The target is a DNA-binding transcriptional regulator of the MerR family from Bacteroidota, possibly a single domain of the full protein. The site is a mostly helical surface that mixes hydrophobic and charged side chains with a short loop. The binder is a nanobody of 126 residues, numbered sequentially along its chain and not by an antibody scheme.

Target sequence: MNISKLRFWEEQFPSLNPKRDRSGDRKYTQEDINHLTEIVDLVENQGYTIEGAKRALEAKKRKKQEHQAIIDRLTEIKKFMQEIREGLDDKTDETLQSA

Starting nanobody: QVQLVESGGGLVQAGDSLRLSCAASGRNFSNHAMGWFRQALGKEREFVAVIAAGDGRTYYTDSVKGRFTISRDNAKNTVYLQMNSLKPEDTAVYYCARMLSNDPKLFYSVHAAGYWGQGTQVTVSS

Co-folded model of the target and the binder:
Amino acid sequence: MNISKLRFWEEQFPSLNPKRDRSGDRKYTQEDINHLTEIVDLVENQGYTIEGAKRALEAKKRKKQEHQAIIDRLTEIKKFMQEIREGLDDKTDETLQSA
Amino acid sequence: QVQLVESGGGLVQAGDSLRLSCAASGRNFSNHAMGWFRQALGKEREFVAVIAAGDGRTYYTDSVKGRFTISRDNAKNTVYLQMNSLKPEDTAVYYCARMLSNDPKLFYSVHAAGYWGQGTQVTVSS
């Protein structure tokens, strides 16, 4: 892939924003490469238009955020229940009031 | 899969007319903007004309306005380029393209074309 095509993808997809080194050259991380590969696959292999690919990526991001929020909430509940269980195993009520 | 096949190129004299055709395979032809680009020997491929999906608005590079007309026939999955008053400067390989966007801001860019035909040679002698 040549430089002018990379510039085109960066202009169309603001999420593809590699950092620059001190010389001003693009520094693509592995995460940037994976993101570019995902974009190109949607458009060139799966037949999405640029607008369709943007919507697909936004929908995927929203769904991932919703999934992570559920995991975070379940993790908090599990941690709370473990704290309650540990307080009961000590046969003292002093820690139960802090839960 | 999209396949594009151009036809209608040839050798003509300055002032002549020529009609290019591009047959597209696959479904949903009518949902995509279609374009013609050209590449003269030793030059980069350049925008010539695009016809939008939906409203069918047409867009042309300045050097061909008033001489070239792009059109489409959605029933035949075909896009056409009618080239009148041909000039030696129009000599190039002409490529049919299916555009990746229906946004006119992108029609001038070769990078916004996702699928290309093999091209057809148009040679205009003086």
């Amino acid at each position: 892939m040549n430089i002018s095509k990379l510039r085109f993808w960066e202009e169309q997809f603001p999420s593809l924003n590699p950092k620059r080194d001190r010389s001003g050259d693009r520094k693509y991380t592995q995460e940037d490469i994976n993101h570019l590969t995902e974009i190109v696959d949607l458009v060139e292999n799966q037949g999405y238009t640029i607008e369709g690919a943007k919507r697909a990526l936004e929908a995927k991001k929203r769904k991932k955020q919703e999934h992570q929020a559920i995991i975070d909430r379940l993790t908090e509940i599990k941690k709370f229940m473990q704290e309650i269980r540990e307080g009961l195993d000590d046969k003292t009520d002093e820690t139960l009031q802090s839960a | 899969q999209v396949q594009l096949v151009e036809s209608g190129g040839g050798l003509v004299q300055a002032g002549d007319s020529l009609r290019l055709s591009c047959a597209a395979s696959g479904r949903n032809f009518s949902n995509h903007a279609m374009g013609w680009f050209r590449q003269a020997l030793g030059k980069e491929r350049e925008f010539v004309a695009v016809i939008a999906a939906g409203d069918g608005r047409t867009y042309y590079t300045d050097s061909v306005k008033g001489r070239f007309t792009i059109s489409r026939d959605n029933a035949k999955n075909t896009v056409y380029l009618q080239m009148n008053s041909l000039k030696p400067e129009d000599t190039a390989v002409y490529y049919c393209a299916r555009m990746l966007s229906n946004d006119p801001k992108l029609f001038y860019s070769v990078h916004a074309a996702g699928y290309w035909g093999q091209g057809t040679q148009v040679t205009v002698s003086s």

The site includes the target's Ser4, Lys5, Phe8, Trp9 and Gln12 near the N-terminus, along with Val43 to Asn45, the loop from Gly47 to Thr49, and Ile50 and Glu51. The nanobody meets it mainly through CDR3. Every structure here, and every effect on binding, is a judgement drawn from computer models of the interface, not a measurement. Each mutant is compared with the best design so far, called the parent.

The first mutant combines L100Y and N102H in CDR3. Leu100 packs against the target's Val43 and Ile50 and shares a backbone hydrogen bond with Ile50, while Asn102 only grazes Glu51. Predicted affinity rises sharply, and the mutant becomes the parent. Tyr100 keeps the leucine's contacts and also reaches the target's Trp9 and Glu44, and His102 settles on Thr49. Nearby, the nanobody's Arg98 and Tyr115 gain hydrogen bonds to the target backbone. Broader packing probably helps, though neither mutation can be credited alone.

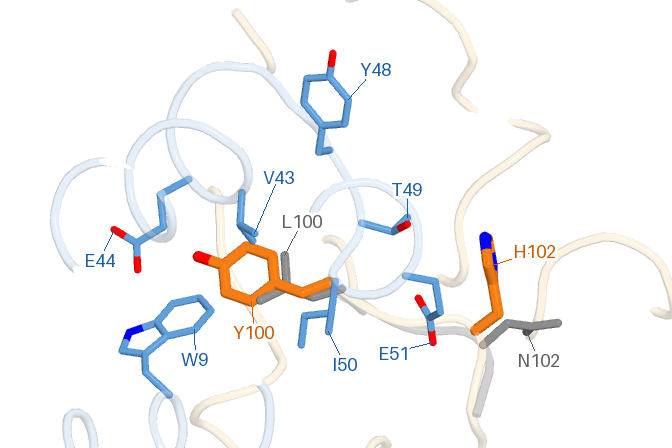
L100Y and N102H beside the target's Trp9, Val43, Thr49 and Ile50, with old side chains in gray, new ones in orange and target residues in blue. Each close-up shows one of several predicted models, with close polar atoms joined by dashes; the text counts only contacts that most of the models share.

Y100R replaces that tyrosine and is paired with L106S, at a leucine resting on the target's Gln12. The predicted effect is strongly negative. No reliable bound arrangement emerges, so there are no new contacts to read. A charged arginine is plausibly a poor partner for Val43 and Ile50, and serine offers less packing surface than leucine.

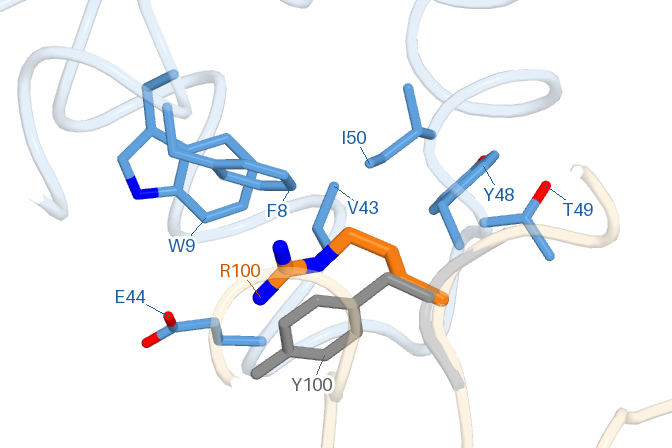
Y100R, overlaid on the parent's pose, near the target's Trp9, Val43 and Ile50.

Another mutant changes the same tyrosine, Y100S, and adds S109T at a serine on the fringe of the target's Phe8. Predicted affinity falls steeply, and the model cannot place the nanobody with confidence. Threonine is a modest change, so suspicion rests on the small, polar Ser100, which could cover little of the hydrophobic patch.

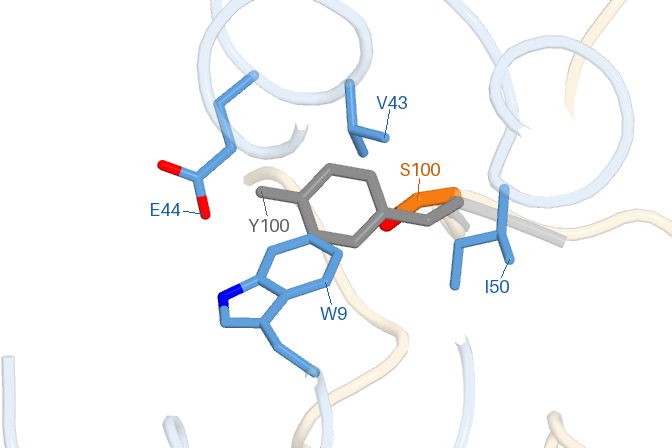
Y100S with the target's Trp9, Val43, Glu44 and Ile50.

H102F and A112R alter the histidine lying on the target's Thr49 and an alanine packed against its Phe8. The pair has a large negative effect on predicted binding and leaves the docking uncertain. Arginine may be too long for the alanine's space, and phenylalanine lacks the histidine's polar nitrogens; either could be responsible.

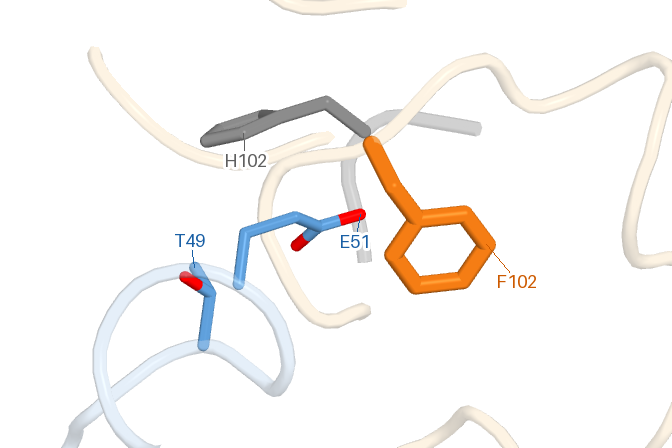
H102F, superimposed on the parent's pose, beside the target's Thr49 and Glu51.

H32Y changes a CDR1 histidine that skims the target's Gly47 and Thr49, while Y100G removes the side chain lying across Trp9, Val43, Glu44 and Ile50. Predicted affinity drops a long way. Tyr32 packs on the target's Thr49, but Gly100 retains only the backbone bond to Ile50, and the nanobody's Tyr115 loses its bond to Val43. Backbone pairing at position 100 seems insufficient without side-chain packing.

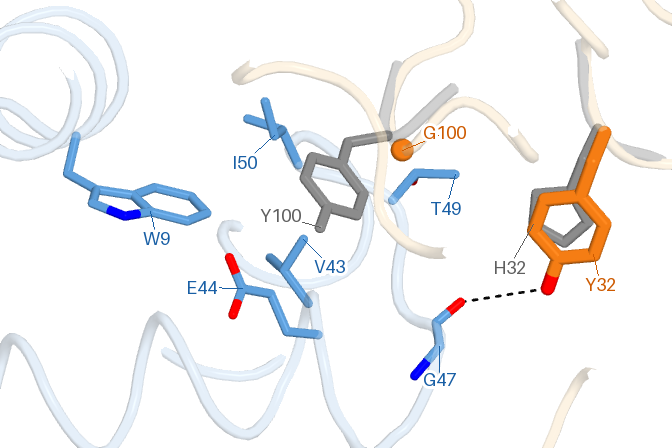
Y100G and H32Y with the target's Trp9, Val43, Gly47, Thr49 and Ile50.

Y100L returns the tyrosine on that patch to leucine, and S109D puts an acid in place of the serine at the edge of the target's Phe8. The predicted effect is positive, and this mutant is the new parent. Leu100 gives up Trp9 and Glu44 but holds Val43 and Ile50, and Asp109 packs on Phe8. His102 and His111 gain hydrogen bonds involving backbone atoms, with the target's Glu51 and Lys5 respectively, so the loop may sit better as a whole. The tyrosine's extra reach is evidently dispensable here, which hints that His102 contributes to the earlier gain.

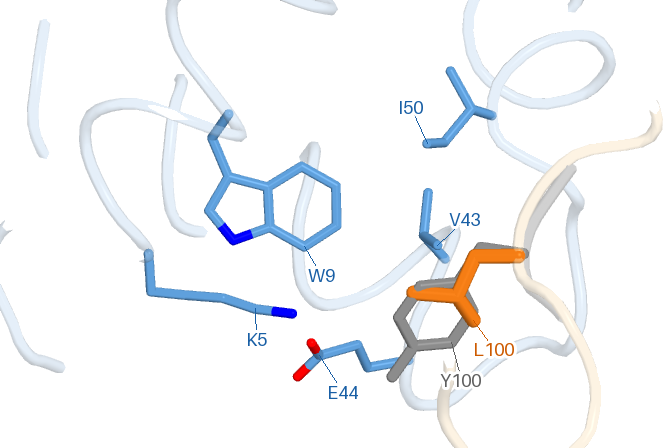
Y100L near the target's Trp9, Val43, Glu44 and Ile50.

H32Y, at the histidine skirting the target's loop, is next combined with Y115K. In this parent, Tyr115 of CDR3 packs on the target's Glu44 and hydrogen bonds to the backbone of Val43, Glu44 and Gly47. Predicted affinity falls. Tyr32 bonds to the Gly47 backbone and packs on Thr49, but Lys115 hardly reaches Glu44. The opposite charges form no salt bridge, and the lost hydrogen bonds are the likely cost.

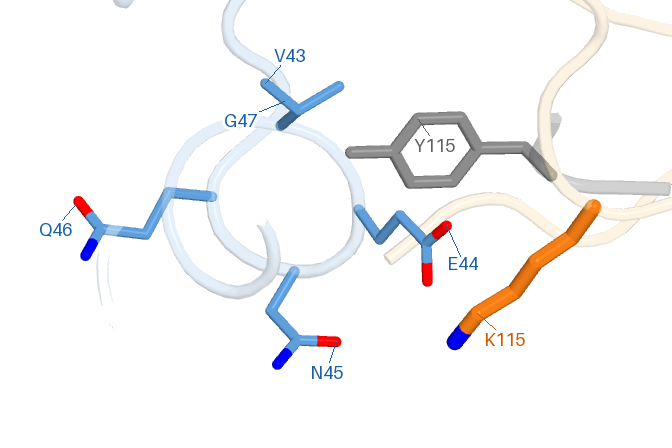
Y115K beside the target's Val43, Glu44 and Gly47.

L100S and L106I replace the leucine on the target's Val43 and Ile50 and the leucine on its Gln12. The predicted effect is heavily negative, with no dependable model of the complex. This echoes the earlier serine at position 100 and again suggests a need for hydrophobic bulk, although the branched Ile106 may share the blame.

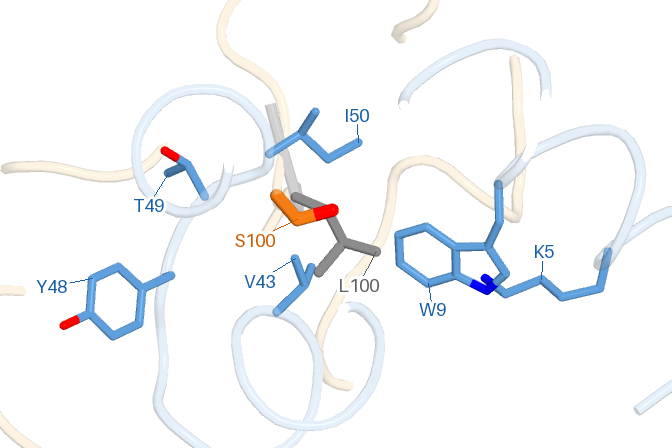
L100S, laid onto the parent's pose, near the target's Trp9, Val43 and Ile50.

A further mutant pairs H32Y with Y115N, changing the histidine near the target's Gly47 and Thr49 and the tyrosine bonded to the backbone around Glu44. Predicted affinity rises, and both mutations pass into the parent. Tyr32 bonds to the Gly47 backbone and packs on Gly47 and Thr49, while Asn115 bonds to the Glu44 backbone. The nanobody's Arg98 gains bonds to the backbone of Val43 and Tyr48, though Asp109 slips away from Phe8. Only position 115 distinguishes this mutant from the Lys115 version, so asparagine is the better of the two in the predictions. Its short, neutral amide may leave room for Arg98 without placing another positive charge beside it.

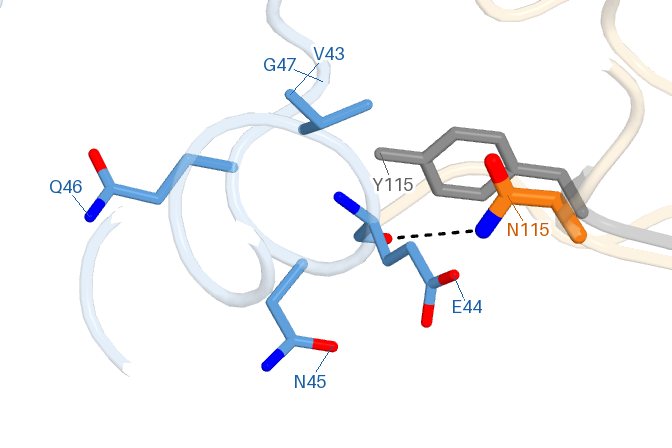
Y115N with the target's Val43, Glu44, Asn45 and Gly47.

L100F and S101F place adjacent rings where leucine packs on the target's Val43 and Ile50 and serine hydrogen bonds to its Glu51. Predicted affinity plunges, and no convincing binding mode is found. Since position 100 has already accommodated tyrosine, Phe101 is the likelier cause: it is much larger than serine and has no hydroxyl to offer the carboxylate.

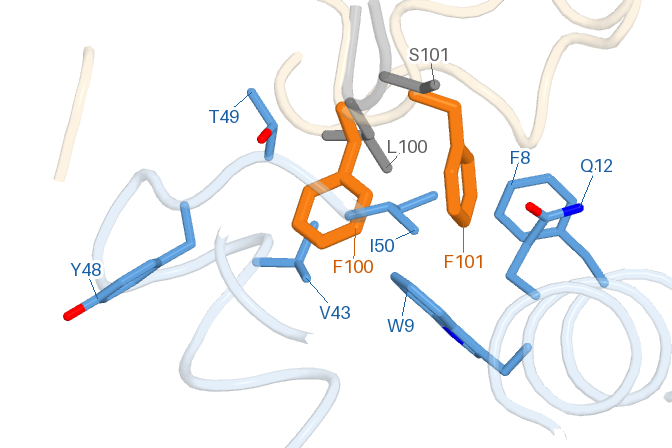
L100F and S101F, overlaid on the parent's pose, near the target's Phe8, Trp9, Val43 and Ile50.

H102Y and H111W enlarge two histidines. His102 lies on the target's Thr49 and bonds to Glu51; His111 packs on Ser4, Lys5 and Phe8 and bonds to Ser4 and Lys5. The predicted effect is negative. Tyr102 now packs on Glu51 instead of Thr49, Trp111 extends its packing to the target's Asn2, and Leu100 reaches Trp9, but the hydrogen bonds of both histidines are gone. The added surface apparently does not repay those polar contacts.

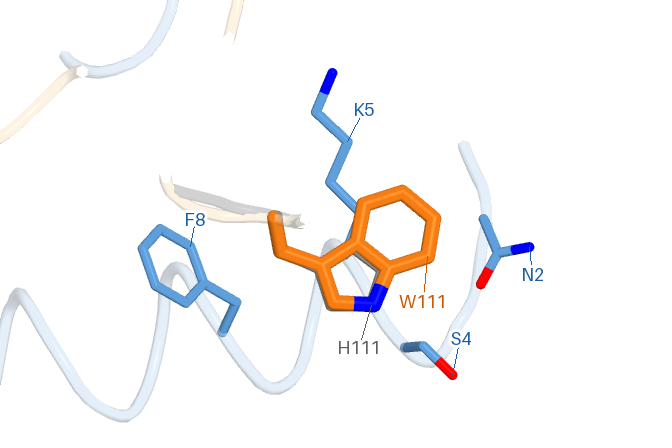
H111W against the target's Asn2, Ser4, Lys5 and Phe8.

H102Y also appears with S101Y, so that both residues bonded to the target's Glu51 change together. Here predicted affinity falls far, and the nanobody's position becomes uncertain. Tyr102 permits a defined complex in the previous mutant, which points toward Tyr101. A hydroxyl at the far end of a ring probably cannot stand in for that of serine.

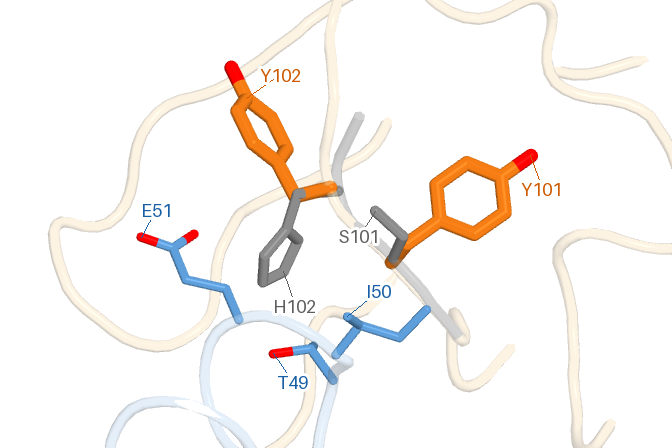
S101Y and H102Y beside the target's Thr49, Ile50 and Glu51.

D109L changes an aspartate now only brushing the target's Phe8, and N115Y restores tyrosine in place of the asparagine bonded to the Glu44 backbone. The effect on predicted binding is negative. Leu109 packs on Phe8, and Tyr115 recovers its former contacts. However, the nanobody's Tyr32 loses its hold on Gly47, and Arg98 trades its bond to Val43 for one to Gly47. Tyr115 may compete with these neighbours for the same stretch of target backbone, though Leu109 could also contribute to the decline.

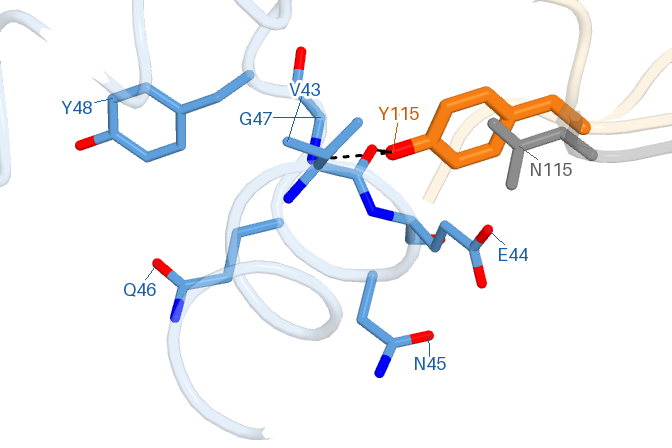
N115Y along the target's Val43, Glu44, Gly47 and Tyr48.

S101N lengthens the serine bonded to the target's Glu51, and A113G trims an alanine in marginal contact with its Lys5. Predicted affinity is greatly reduced, and the model settles on no trustworthy complex. Asparagine can donate a hydrogen bond, but perhaps not at the required distance, and glycine may loosen CDR3.

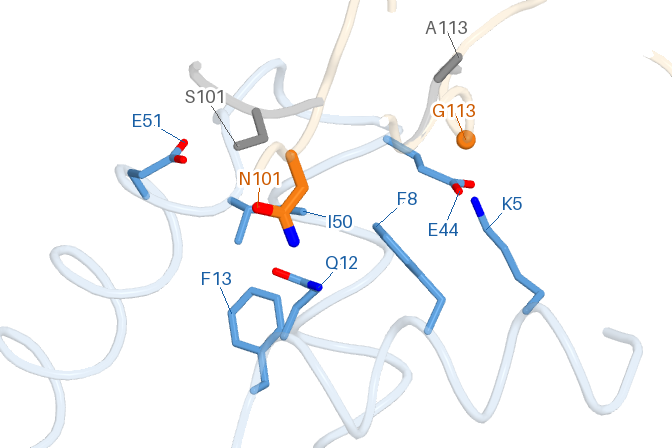
S101N and A113G, superimposed on the parent's pose, near the target's Lys5, Phe8, Ile50 and Glu51.

L100D puts an acid on the target's Val43 and Ile50, and D103R reverses the charge of an aspartate at the margin of its Glu51. The predicted effect is severely negative, without a credible docked structure. Arg103 might complement Glu51, but any such benefit is probably outweighed by the cost of burying a carboxylate against hydrocarbon.

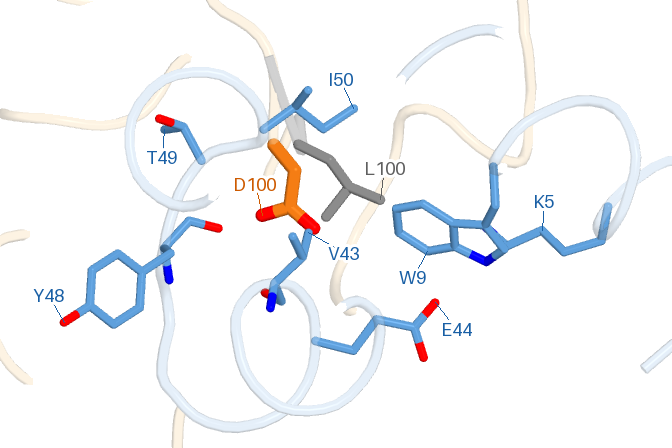
L100D, laid onto the parent's pose, with the target's Trp9, Val43, Glu44 and Ile50.

S101A removes the hydroxyl that bonds to the target's Glu51, while A112I enlarges the alanine against its Phe8. A steep fall in predicted affinity follows, and the binding geometry is unresolved. Alanine should fit wherever serine does, so the lost hydrogen bond, crowding by Ile112, or both are the probable causes.

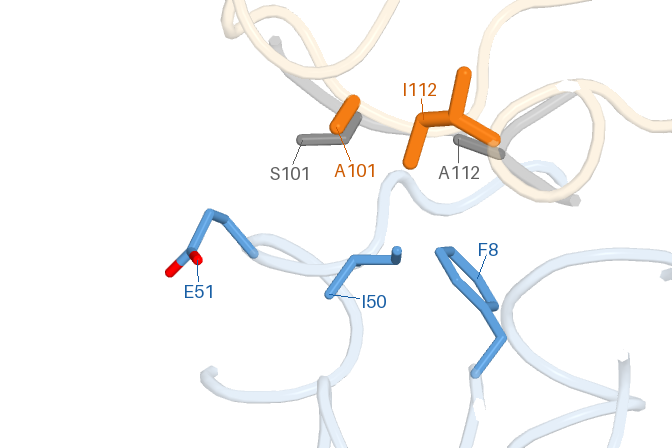
A112I and S101A beside the target's Phe8, Ile50 and Glu51.

L100P and L106Y replace the leucine paired with the target's Ile50 backbone and a leucine now in faint contact with its Phe8 and Gln12. The predicted effect is strongly negative, and the nanobody finds no well-defined seat. Proline has no backbone NH and restricts the chain's shape, so it may disrupt the pairing with Ile50; the part played by Tyr106 is unknown.

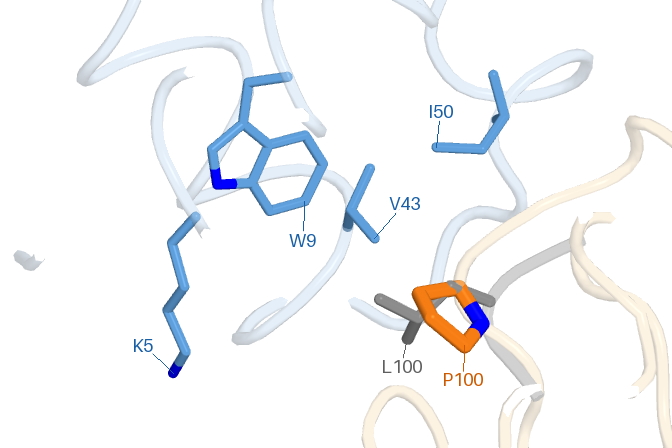
L100P near the target's Trp9, Val43 and Ile50.

S101N is combined with N115K, changing the residues bonded to the target's Glu51 and to its Glu44 backbone. Predicted affinity drops sharply, and no secure placement is found. Lys115 still allows a defined complex in an earlier mutant, whereas every mutant that replaces Ser101 loses it, so Asn101 is the stronger suspect.

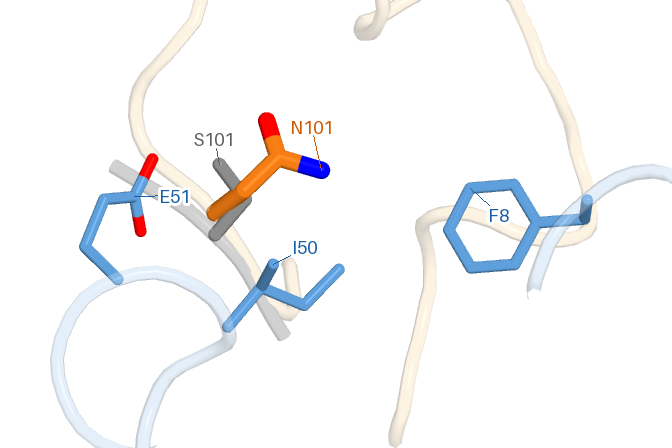
S101N, overlaid on the parent's pose, with the target's Phe8, Ile50 and Glu51.

The best design overall is the parent produced by H32Y and Y115N, which also carries N102H and S109D and has its original leucine at position 100. Its modelled interface is confident, and its predicted affinity is far above that of the starting nanobody.

Final nanobody: QVQLVESGGGLVQAGDSLRLSCAASGRNFSNYAMGWFRQALGKEREFVAVIAAGDGRTYYTDSVKGRFTISRDNAKNTVYLQMNSLKPEDTAVYYCARMLSHDPKLFYDVHAAGNWGQGTQVTVSS

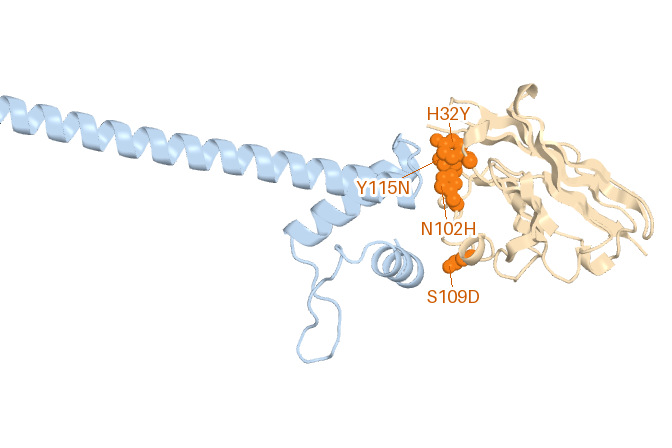
The whole final complex, with the target in pale blue, the nanobody in pale orange and the side chains that differ from the start as orange spheres.

For this target, the predictions favor a sizeable, uncharged side chain at binder position 100, leucine or tyrosine, that covers the target's Val43 and Ile50 while the main chain pairs with Ile50. Beside it they favor the small hydroxyl of Ser101 for the target's Glu51, and His102 over Thr49. On the N-terminal helix, the preferred partners are His111, which both packs and hydrogen bonds, and the compact Ala112 against the target's Phe8. Asp109 is retained, but its role is unclear. The target's backbone from Val43 to Tyr48 is best served by Tyr32, Arg98 and a short, neutral Asn115 together.

The predictions disfavor glycine, serine, proline or a charge at binder position 100, each tested replacement of Ser101, larger residues at 112, lysine at 115, and bigger rings that sacrifice the histidines' hydrogen bonds. Because the mutations all come in pairs, these preferences are firmest at positions 100 and 101, where the pattern recurs with different partners.